Nanobody variants against the fluoride channel FluC

The target was FluC, a bacterial fluoride-specific ion channel.

Target sequence: MWQKLAWIALAGAGGTLSRYALSGLVQNLCGASFPWGTWVVNGLGCFLFGMIWALAEERLLITGEIRFIVLTGFMGAFTTFSTFAFEASQFLRDSEWLLAAIHLIGQNSLGLVCVFLGFTISQII

Starting nanobody, numbered sequentially along the chain and not by an antibody scheme: QLQLVESGGGLVQAGGSMRLSCAASGFIDDYIMGWHRQAPGKQRELVAKIFKDITDYDDSVKGRFTISRDNTKNTVYLQMNSLKVEDTAVYYCAARKFTGYGVYSYWGQGTQVTVSS

Predicted structure:
């Protein structure tokens, strides 16, 4: 029990630091005018989530313990809904309705597409 | 923290011109700088924004208002021409930065612009 909790905590820390680094890098490269960093980490996280889940549950190449640590620990911290929602709220509060719609609809659609791409890629590796 | 101080507001007759200034306490190069306004009883609305050299304007002010920035003085300007009575509002300077892990948002105290007929 304690070893499993320790691994989840370490995976969560790694996920948090990875999100911070990648989302920050993306914002620095793409500019600060639109929240591209959140799109990248959530899209990539959804892709990896779909791929890891299918490798564990459909291909049986990953143990249930590793799946749990990676998906619950790392991916749970690597993606973010709270930052996504807060970013959307800033568009809405400033009456930037088109940008809010693009952010809400586009990121949810990207996430879903990326999950299915993860399922697909898991079948060829 | 980034502090923003607006100046230049006041009373002006319709058809007149006015320039608002927003002095920042730090570097503004990486921020989306903008002007918002709030008329009595209405919600605050975006008037103009600038990021580096890219500008965007609300349809109601296109061709009349010009936003500009001077990064060496950390100052943003809003040149308002052909003012209308409906432009009467408190004008706020804002700075916003998307970081991927949050949003930094800073606001000035506001400056009153009153357009009389």
């Amino acid at each position: 029990m304690w070893q499993k909790l320790a691994w989840i905590a370490l995976a969560g820390a790694g996920g948090t630091l990875s999100r911070y680094a990648l989302s920050g890098l993306v914002q620095n490269l793409c500019g600060a005018s639109f929240p591209w960093g959140t799109w990248v980490v959530n899209g990539l996280g959804c892709f990896l989530f779909g791929m890891i889940w299918a490798l564990a549950e459909e291909r049986l190449l990953i143990t249930g313990e590793i799946r749990f640590i990676v998906l619950t620990g790392f991916m749970g911290a690597f993606t973010t809904f709270s930052t996504f929602a807060f970013e959307a709220s800033q568009f809405l509060r400033d009456s930037e309705w088109l940008l809010a719609a693009i952010h809400l609809i586009g990121q949810n659609s990207l996430g879903l597409v990326c999950v299915f791409l993860g399922f697909t890629i898991s079948q060829i590796i | 923290q980034l502090q923003l101080v607006e100046s230049g507001g006041g009373l002006v007759q319709a058809g007149g011109s006015m320039r608002l200034s927003c002095a920042a306490s730090g570097f503004i190069d990486d921020y989306i700088m903008g002007w918002h306004r709030q008329a009595p009883g209405k919600q605050r609305e975006l008037v103009a924004k600038i990021f580096k050299d890219i500008t965007d304007y609300d349809d109601s002010v296109k061709g009349r208002f010009t936003i500009s920035r001077d990064n060496t003085k950390n100052t943003v300007y809003l040149q308002m021409n052909s003012l209308k009575v409906e432009d009467t509002a408190v004008y706020y300077c804002a700075a916003r930065k998307f970081t991927g892990y949050g949003v930094y948002s800073y606001w000035g105290q506001g400056t009153q612009v009153t357009v009389s007929s």

All structures and effects described here were computed, and none has been confirmed by experiment.

1. G100P and Y101W changed adjacent residues in the binder's CDR3. In the starting design, which served as the first template, the backbone of Gly100 hydrogen-bonded to target Ser23, and Tyr101 lay against target Tyr20. If both substitutions were made, the prediction indicated, binding would probably be compromised. The variant could not be placed reliably on the target, so its contacts were unknown. Proline restricts the backbone and removes its amide hydrogen, while tryptophan needs more room than tyrosine, and either could have unsettled the loop.

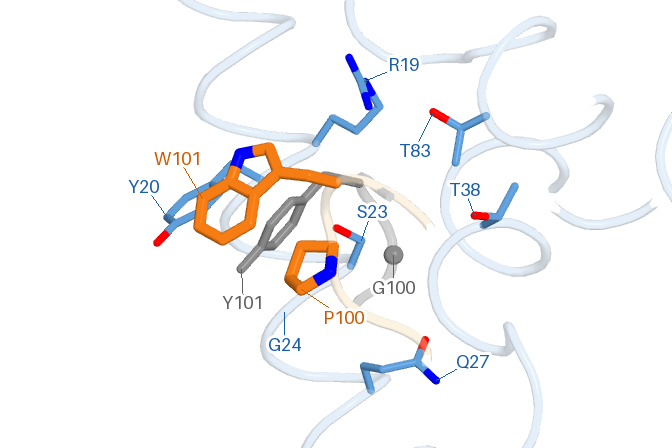
G100P and Y101W are shown near target Tyr20, Ser23 and Gln27, with old side chains in gray, new ones in orange and target residues in blue. The close-ups each come from a single predicted structure, whose polar contacts are dashed; the discussion ignores those that don't recur across predictions.

2. F51Y added a hydroxyl to Phe51 in the binder's CDR2, which rested on target Ala32 and Ser33, and G100H put a side chain on the glycine beside target Ser23. In this variant, the predicted association was weaker than in the template. No dependable pose emerged. A histidine ring may have crowded the target helix that glycine approached closely, although this pair alone could not show which substitution was responsible.

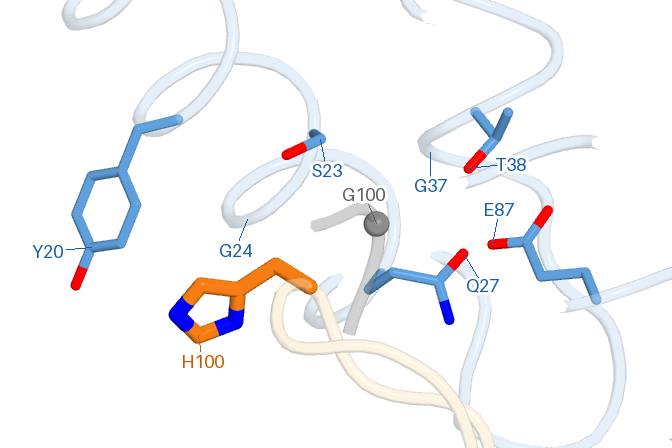
G100H is shown with target Tyr20, Ser23, Gly24 and Gln27.

3. I32V shortened the binder's CDR1 residue touching target Ser33, while T99R and V103I enlarged two CDR3 residues. Thr99 had only grazed target Ser23, Gly24 and Gln27, whereas Val103 sat against target Phe86, Glu87 and Gln90. When the three were introduced, the modelled complex was weaker, and the template was kept. The binder's position was too uncertain to assign contacts. Extra bulk against the target helices was one possible cause.

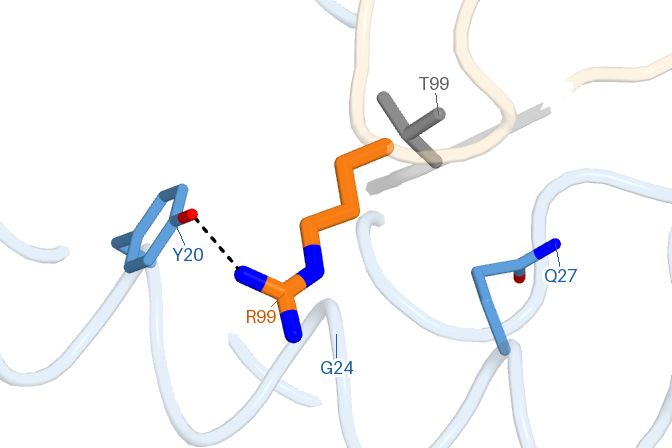
T99R is shown with target Tyr20, Gly24 and Gln27.

4. F98W enlarged the CDR3 ring that lay among target Ala32, Ser33, Phe34, Pro35, Glu87 and Phe91. The backbone of Phe98 also hydrogen-bonded to target Gln27 and to the backbone of target Ala32. The F98W variant was predicted to bind about as well as the template and was not adopted. Trp98 kept the same packing partners and reached target Gln90, but lost both hydrogen bonds. Binder Arg96 exchanged its salt bridge with target Glu96 for a hydrogen bond to target Gln90, binder Val103 left target Glu87, and binder Asp56 came near the like charge of target Glu96. The site seemed to accept a larger ring, with gains and losses roughly cancelling.

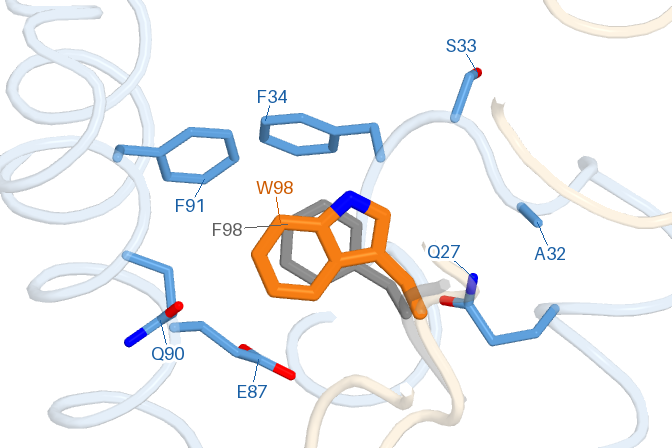
F98W is shown among target Ala32, Phe34, Glu87, Gln90 and Phe91.

5. G100H and Y101I replaced the binder glycine bonded to target Ser23 and the tyrosine resting on target Tyr20. With these substitutions, the binder was predicted to grip the target worse, and they were dropped. No trustworthy pose was obtained. Both variants carrying His100 had now fallen short, which suggested that the position had little room, though histidine was not tested alone.

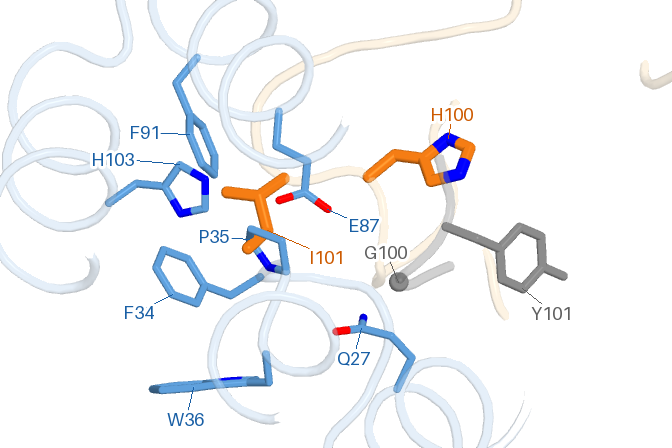
The G100H and Y101I variant is laid onto the earlier design's pose, with target Gln27, Phe34, Pro35 and Glu87 drawn.

6. I32Y placed an aromatic ring at the binder's contact with target Ser33. Alongside it, T99S trimmed the threonine that brushed the target helix around Gly24, and V103L lengthened the valine lying on target Phe86, Glu87 and Gln90. Were these substitutions made, binding would be expected to suffer, so the template stood. The modelled placement was again unreliable. Leucine and isoleucine at binder position 103 had both appeared in weaker variants, hinting at a snug fit for valine, but each came with other changes.

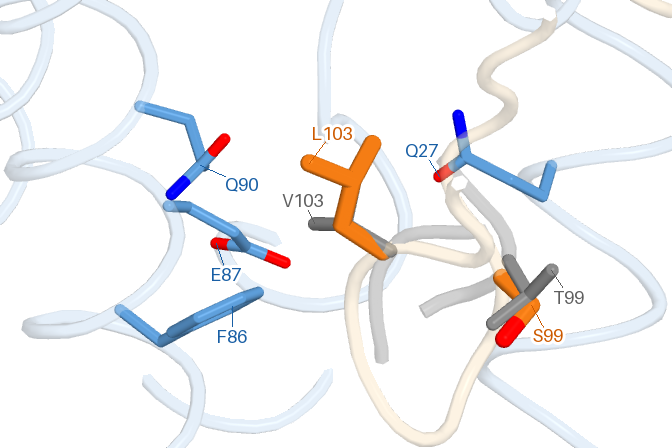
V103L and T99S are shown with target Gln27, Phe86, Glu87 and Gln90.

7. F51Y was tested alone, at the CDR2 ring that leaned on target Ala32 and Ser33. In the F51Y variant, the computed bond with the target was stronger than in the template. Tyr51 stayed against target Ser33 and formed a hydrogen bond to the backbone of target Ala32. A loop can leave backbone groups available to a partner, and the new hydroxyl probably took advantage of this. The result also pointed to G100H as the liability in variant 2. This variant became the template.

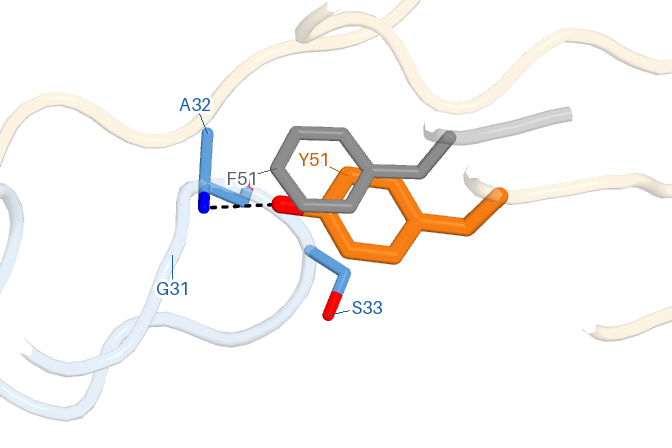
F51Y is shown beside target Gly31, Ala32 and Ser33.

8. Y51T removed the binder's newly hydrogen-bonded ring, and R96V replaced the CDR3 arginine that touched target Phe91 and formed salt bridges with target Asp94 and Glu96. When both were introduced, the predicted strength of the complex was little different, and the template was retained. Thr51 kept contact with target Ser33 but made no hydrogen bond. Val96 gave up the salt bridges and, along with binder Phe98, met target Gln90, while binder Leu46 lost contact with target Glu96. New packing may have compensated, but the contacts did not fully explain why so much could be lost at so little cost.

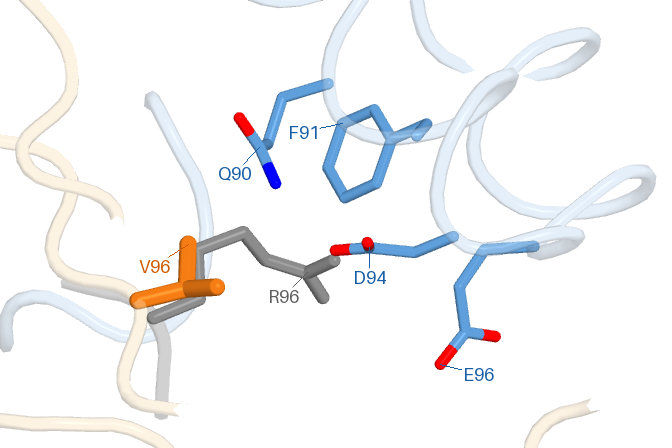
R96V is shown with target Gln90, Phe91, Asp94 and Glu96.

9. T99S removed a methyl group from the binder residue skimming target Ser23, Gly24 and Gln27. V103Q put a longer, polar side chain where valine had met target Phe86, Glu87 and Gln90. This variant was predicted to bind far less avidly than the template, and it had no credible pose. Because Val103 had been more closely engaged than Thr99, its replacement seemed the likelier cause.

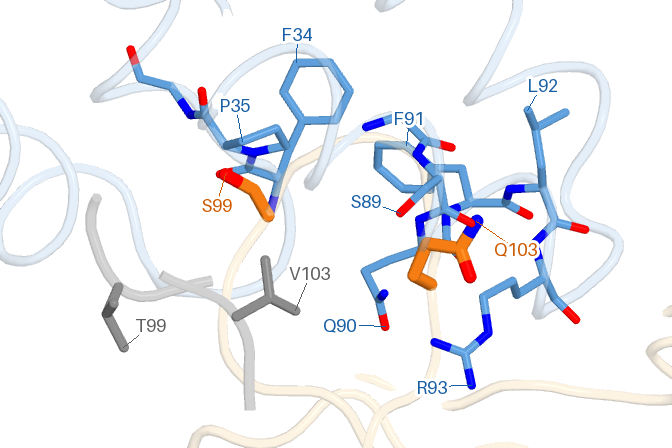
The V103Q and T99S variant is laid onto the earlier design's pose, with target Phe34, Pro35, Gln90 and Phe91 drawn.

10. I32V, I54D and Y101D altered all three CDRs of the binder. Ile32 had touched target Ser33, Ile54 in CDR2 had no consistent target contact, and Tyr101 lay against target Tyr20 and Gly24 in this template. With these substitutions, the binder was predicted to grip the target far better, and all three were carried forward. Val32 still met target Ser33, Asp54 found no steady partner, and Asp101 only brushed target Tyr20 and Ser23. These contacts did not account for the gain. Aspartate at position 54 might have favored a useful CDR2 conformation, but no single substitution could be credited.

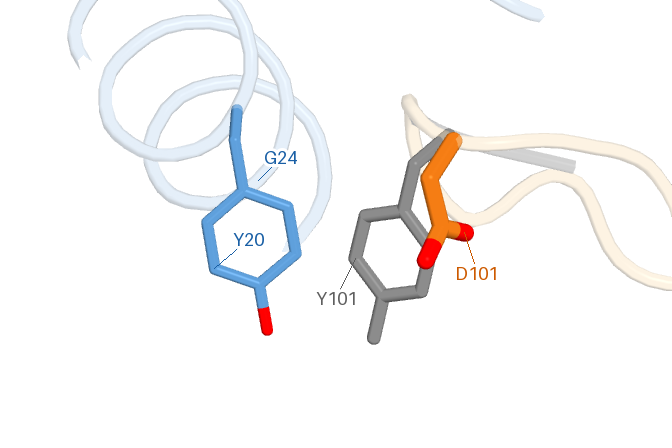
Y101D is shown with target Tyr20 and Gly24.

11. K49F replaced the binder's CDR2 lysine, which lay along target Glu96 and formed a salt bridge with it. If this substitution were made, binding would be expected to fall sharply, so it was set aside. Phe49 made no lasting contact with the target. An uncharged ring cannot balance a carboxylate as lysine does, and the lost ion pair was the likely cause.

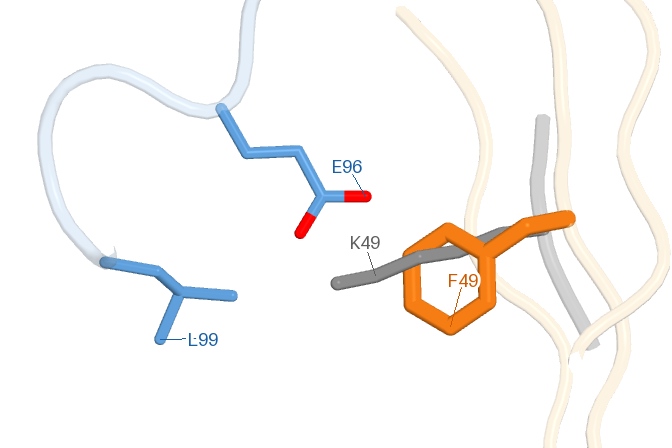
K49F is shown with target Glu96 and Leu99.

12. F98E put an acid in place of the binder ring lodged between the target's Ala32 to Pro35 loop and its helical Glu87 and Phe91. In the F98E variant, the modelled interaction was weaker than in the template. Glu98 preserved both backbone hydrogen bonds and still touched target Ala32, Phe34 and Pro35, but it lost target Ser33 and Phe91 and brought a negative charge close to target Glu87. Target Glu96 also lost its contact with binder Leu46 and its salt bridge with binder Arg96. Repulsion and reduced packing probably explained why glutamate fell short where tryptophan had been tolerated.

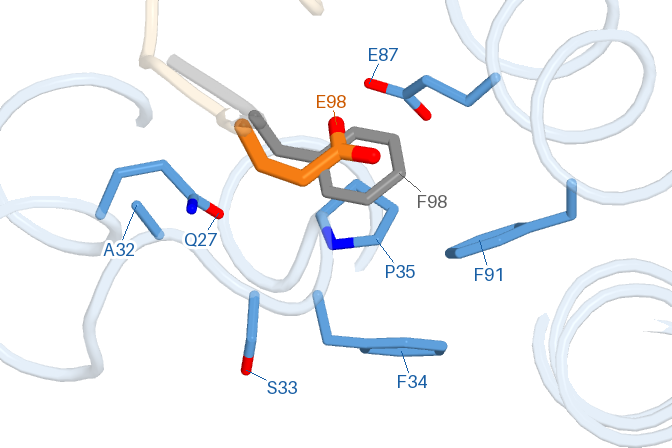
F98E is shown among target Gln27, Ala32, Phe34, Pro35, Glu87 and Phe91.

13. K97L changed a CDR3 lysine that made only glancing contact with target Ala32. When it was introduced, the predicted complex was weaker, and lysine was kept. Leu97 settled more fully against target Ala32, so the contacts offered no explanation. The lysine may have supported the shape of CDR3, or its charge may have suited a target site with several acidic residues.

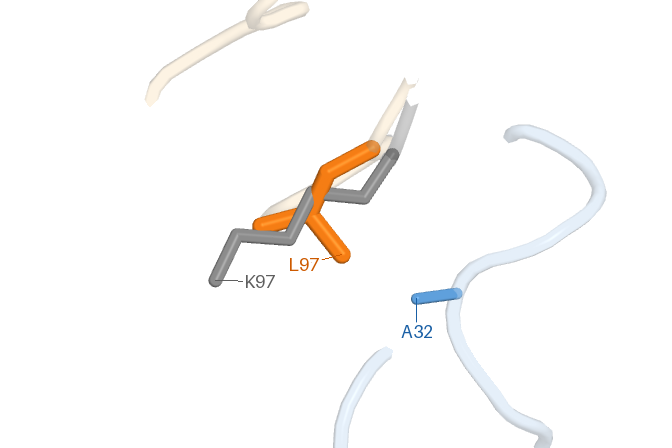
K97L is shown beside target Ala32.

14. V103Q was tested alone, replacing the binder valine seated on target Phe86, Glu87 and Gln90. The V103Q variant was expected to bind much less avidly than the template. Gln103 touched and hydrogen-bonded to target Gln90 but no longer rested on the other two residues. Binder Arg96 also lost its contact with target Phe91 and its salt bridge with target Glu96. A new hydrogen bond apparently could not replace compact nonpolar packing on this helix, and V103Q alone could have accounted for the large drop in variant 9.

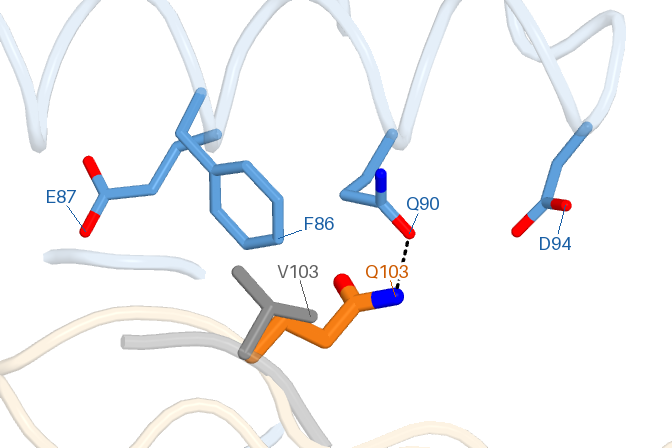
V103Q is shown with target Phe86, Glu87, Gln90 and Asp94.

15. K49Y exchanged the binder lysine paired with target Glu96 for a ring bearing a hydroxyl. With K49Y, the binder's computed grip on the target was worse, and the template was unchanged. Tyr49 scarcely reached target Glu96, and binder Leu46 lost its contact with that residue. The penalty was smaller than with phenylalanine, perhaps because a hydroxyl is a better neighbor for an acid, but neither ring supplied the positive charge.

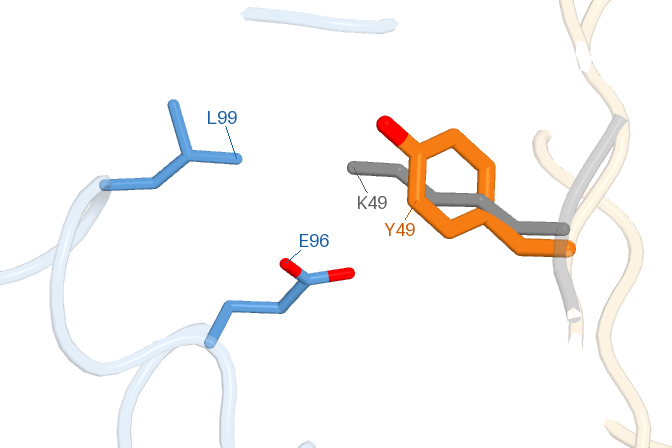
K49Y is shown with target Glu96 and Leu99.

16. V32T made the binder's CDR1 contact with target Ser33 more polar, and D101Y restored tyrosine where aspartate had only skimmed target Tyr20 and Ser23. If both were made, the prediction indicated, binding would probably be improved, and this variant became the template. Thr32 made only faint contact with target Ser33, while Tyr101 again lay against target Tyr20. The recovered aromatic contact was a plausible reason, although the substitutions were not separated. If so, variant 10 may have improved despite Y101D.

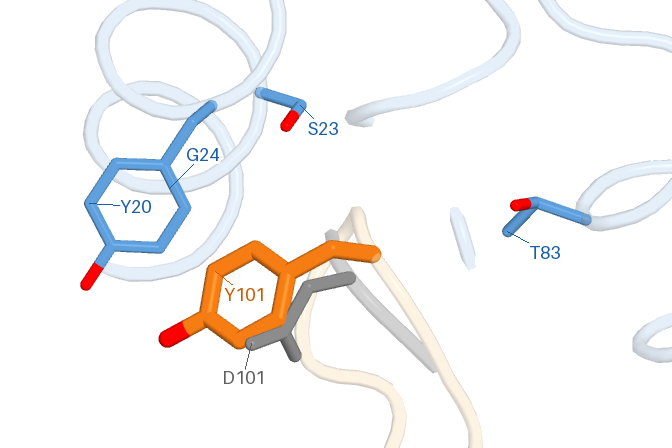
D101Y is shown with target Tyr20, Ser23, Gly24 and Thr83.

Variant 16 was the best design overall. It differed from the start by I32T, F51Y and I54D and was predicted to bind far better, with moderate confidence in the modelled interface.

Final sequence: QLQLVESGGGLVQAGGSMRLSCAASGFIDDYTMGWHRQAPGKQRELVAKIYKDDTDYDDSVKGRFTISRDNTKNTVYLQMNSLKVEDTAVYYCAARKFTGYGVYSYWGQGTQVTVSS

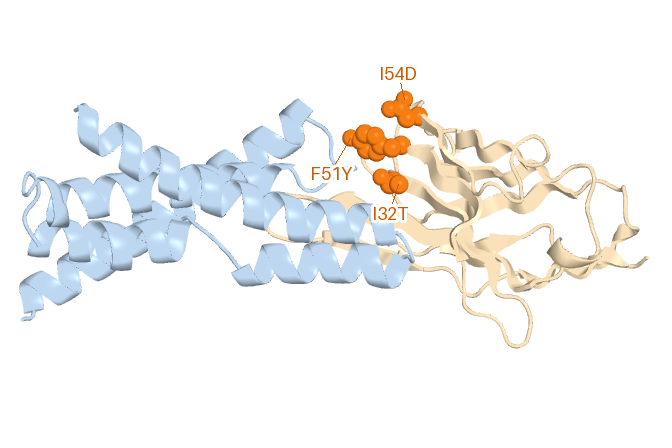
The whole final complex is shown with the target in pale blue, the binder in pale orange and the side chains that differ from the start as orange spheres.

For this target, the predictions favored an aromatic residue at binder position 98, between the target's Ala32 to Pro35 loop and the helix carrying Glu87 and Phe91. They also favored compact, nonpolar Val103 against that helix, positively charged Lys49 opposite target Glu96, and Tyr51 hydrogen-bonded to the backbone of target Ala32. Single substitutions supported each of these preferences, as well as keeping binder Lys97 despite its slight contact.

Support for binder Gly100 beside target Ser23, Tyr101 against target Tyr20, and the binder's Thr32 and Asp54 came only from combined substitutions. Binder Arg96 paired with target Asp94 and Glu96 but appeared replaceable in one combination. The binder's framework residues His36, Arg44 and Leu46 met target Asp94, Ser95 and Glu96, respectively, and were never varied. The predictions argued most clearly against an aromatic ring at binder position 49, glutamine at 103, an acid at 98 and leucine at 97, and more tentatively against replacing Gly100 or placing a larger hydrophobic residue at 103.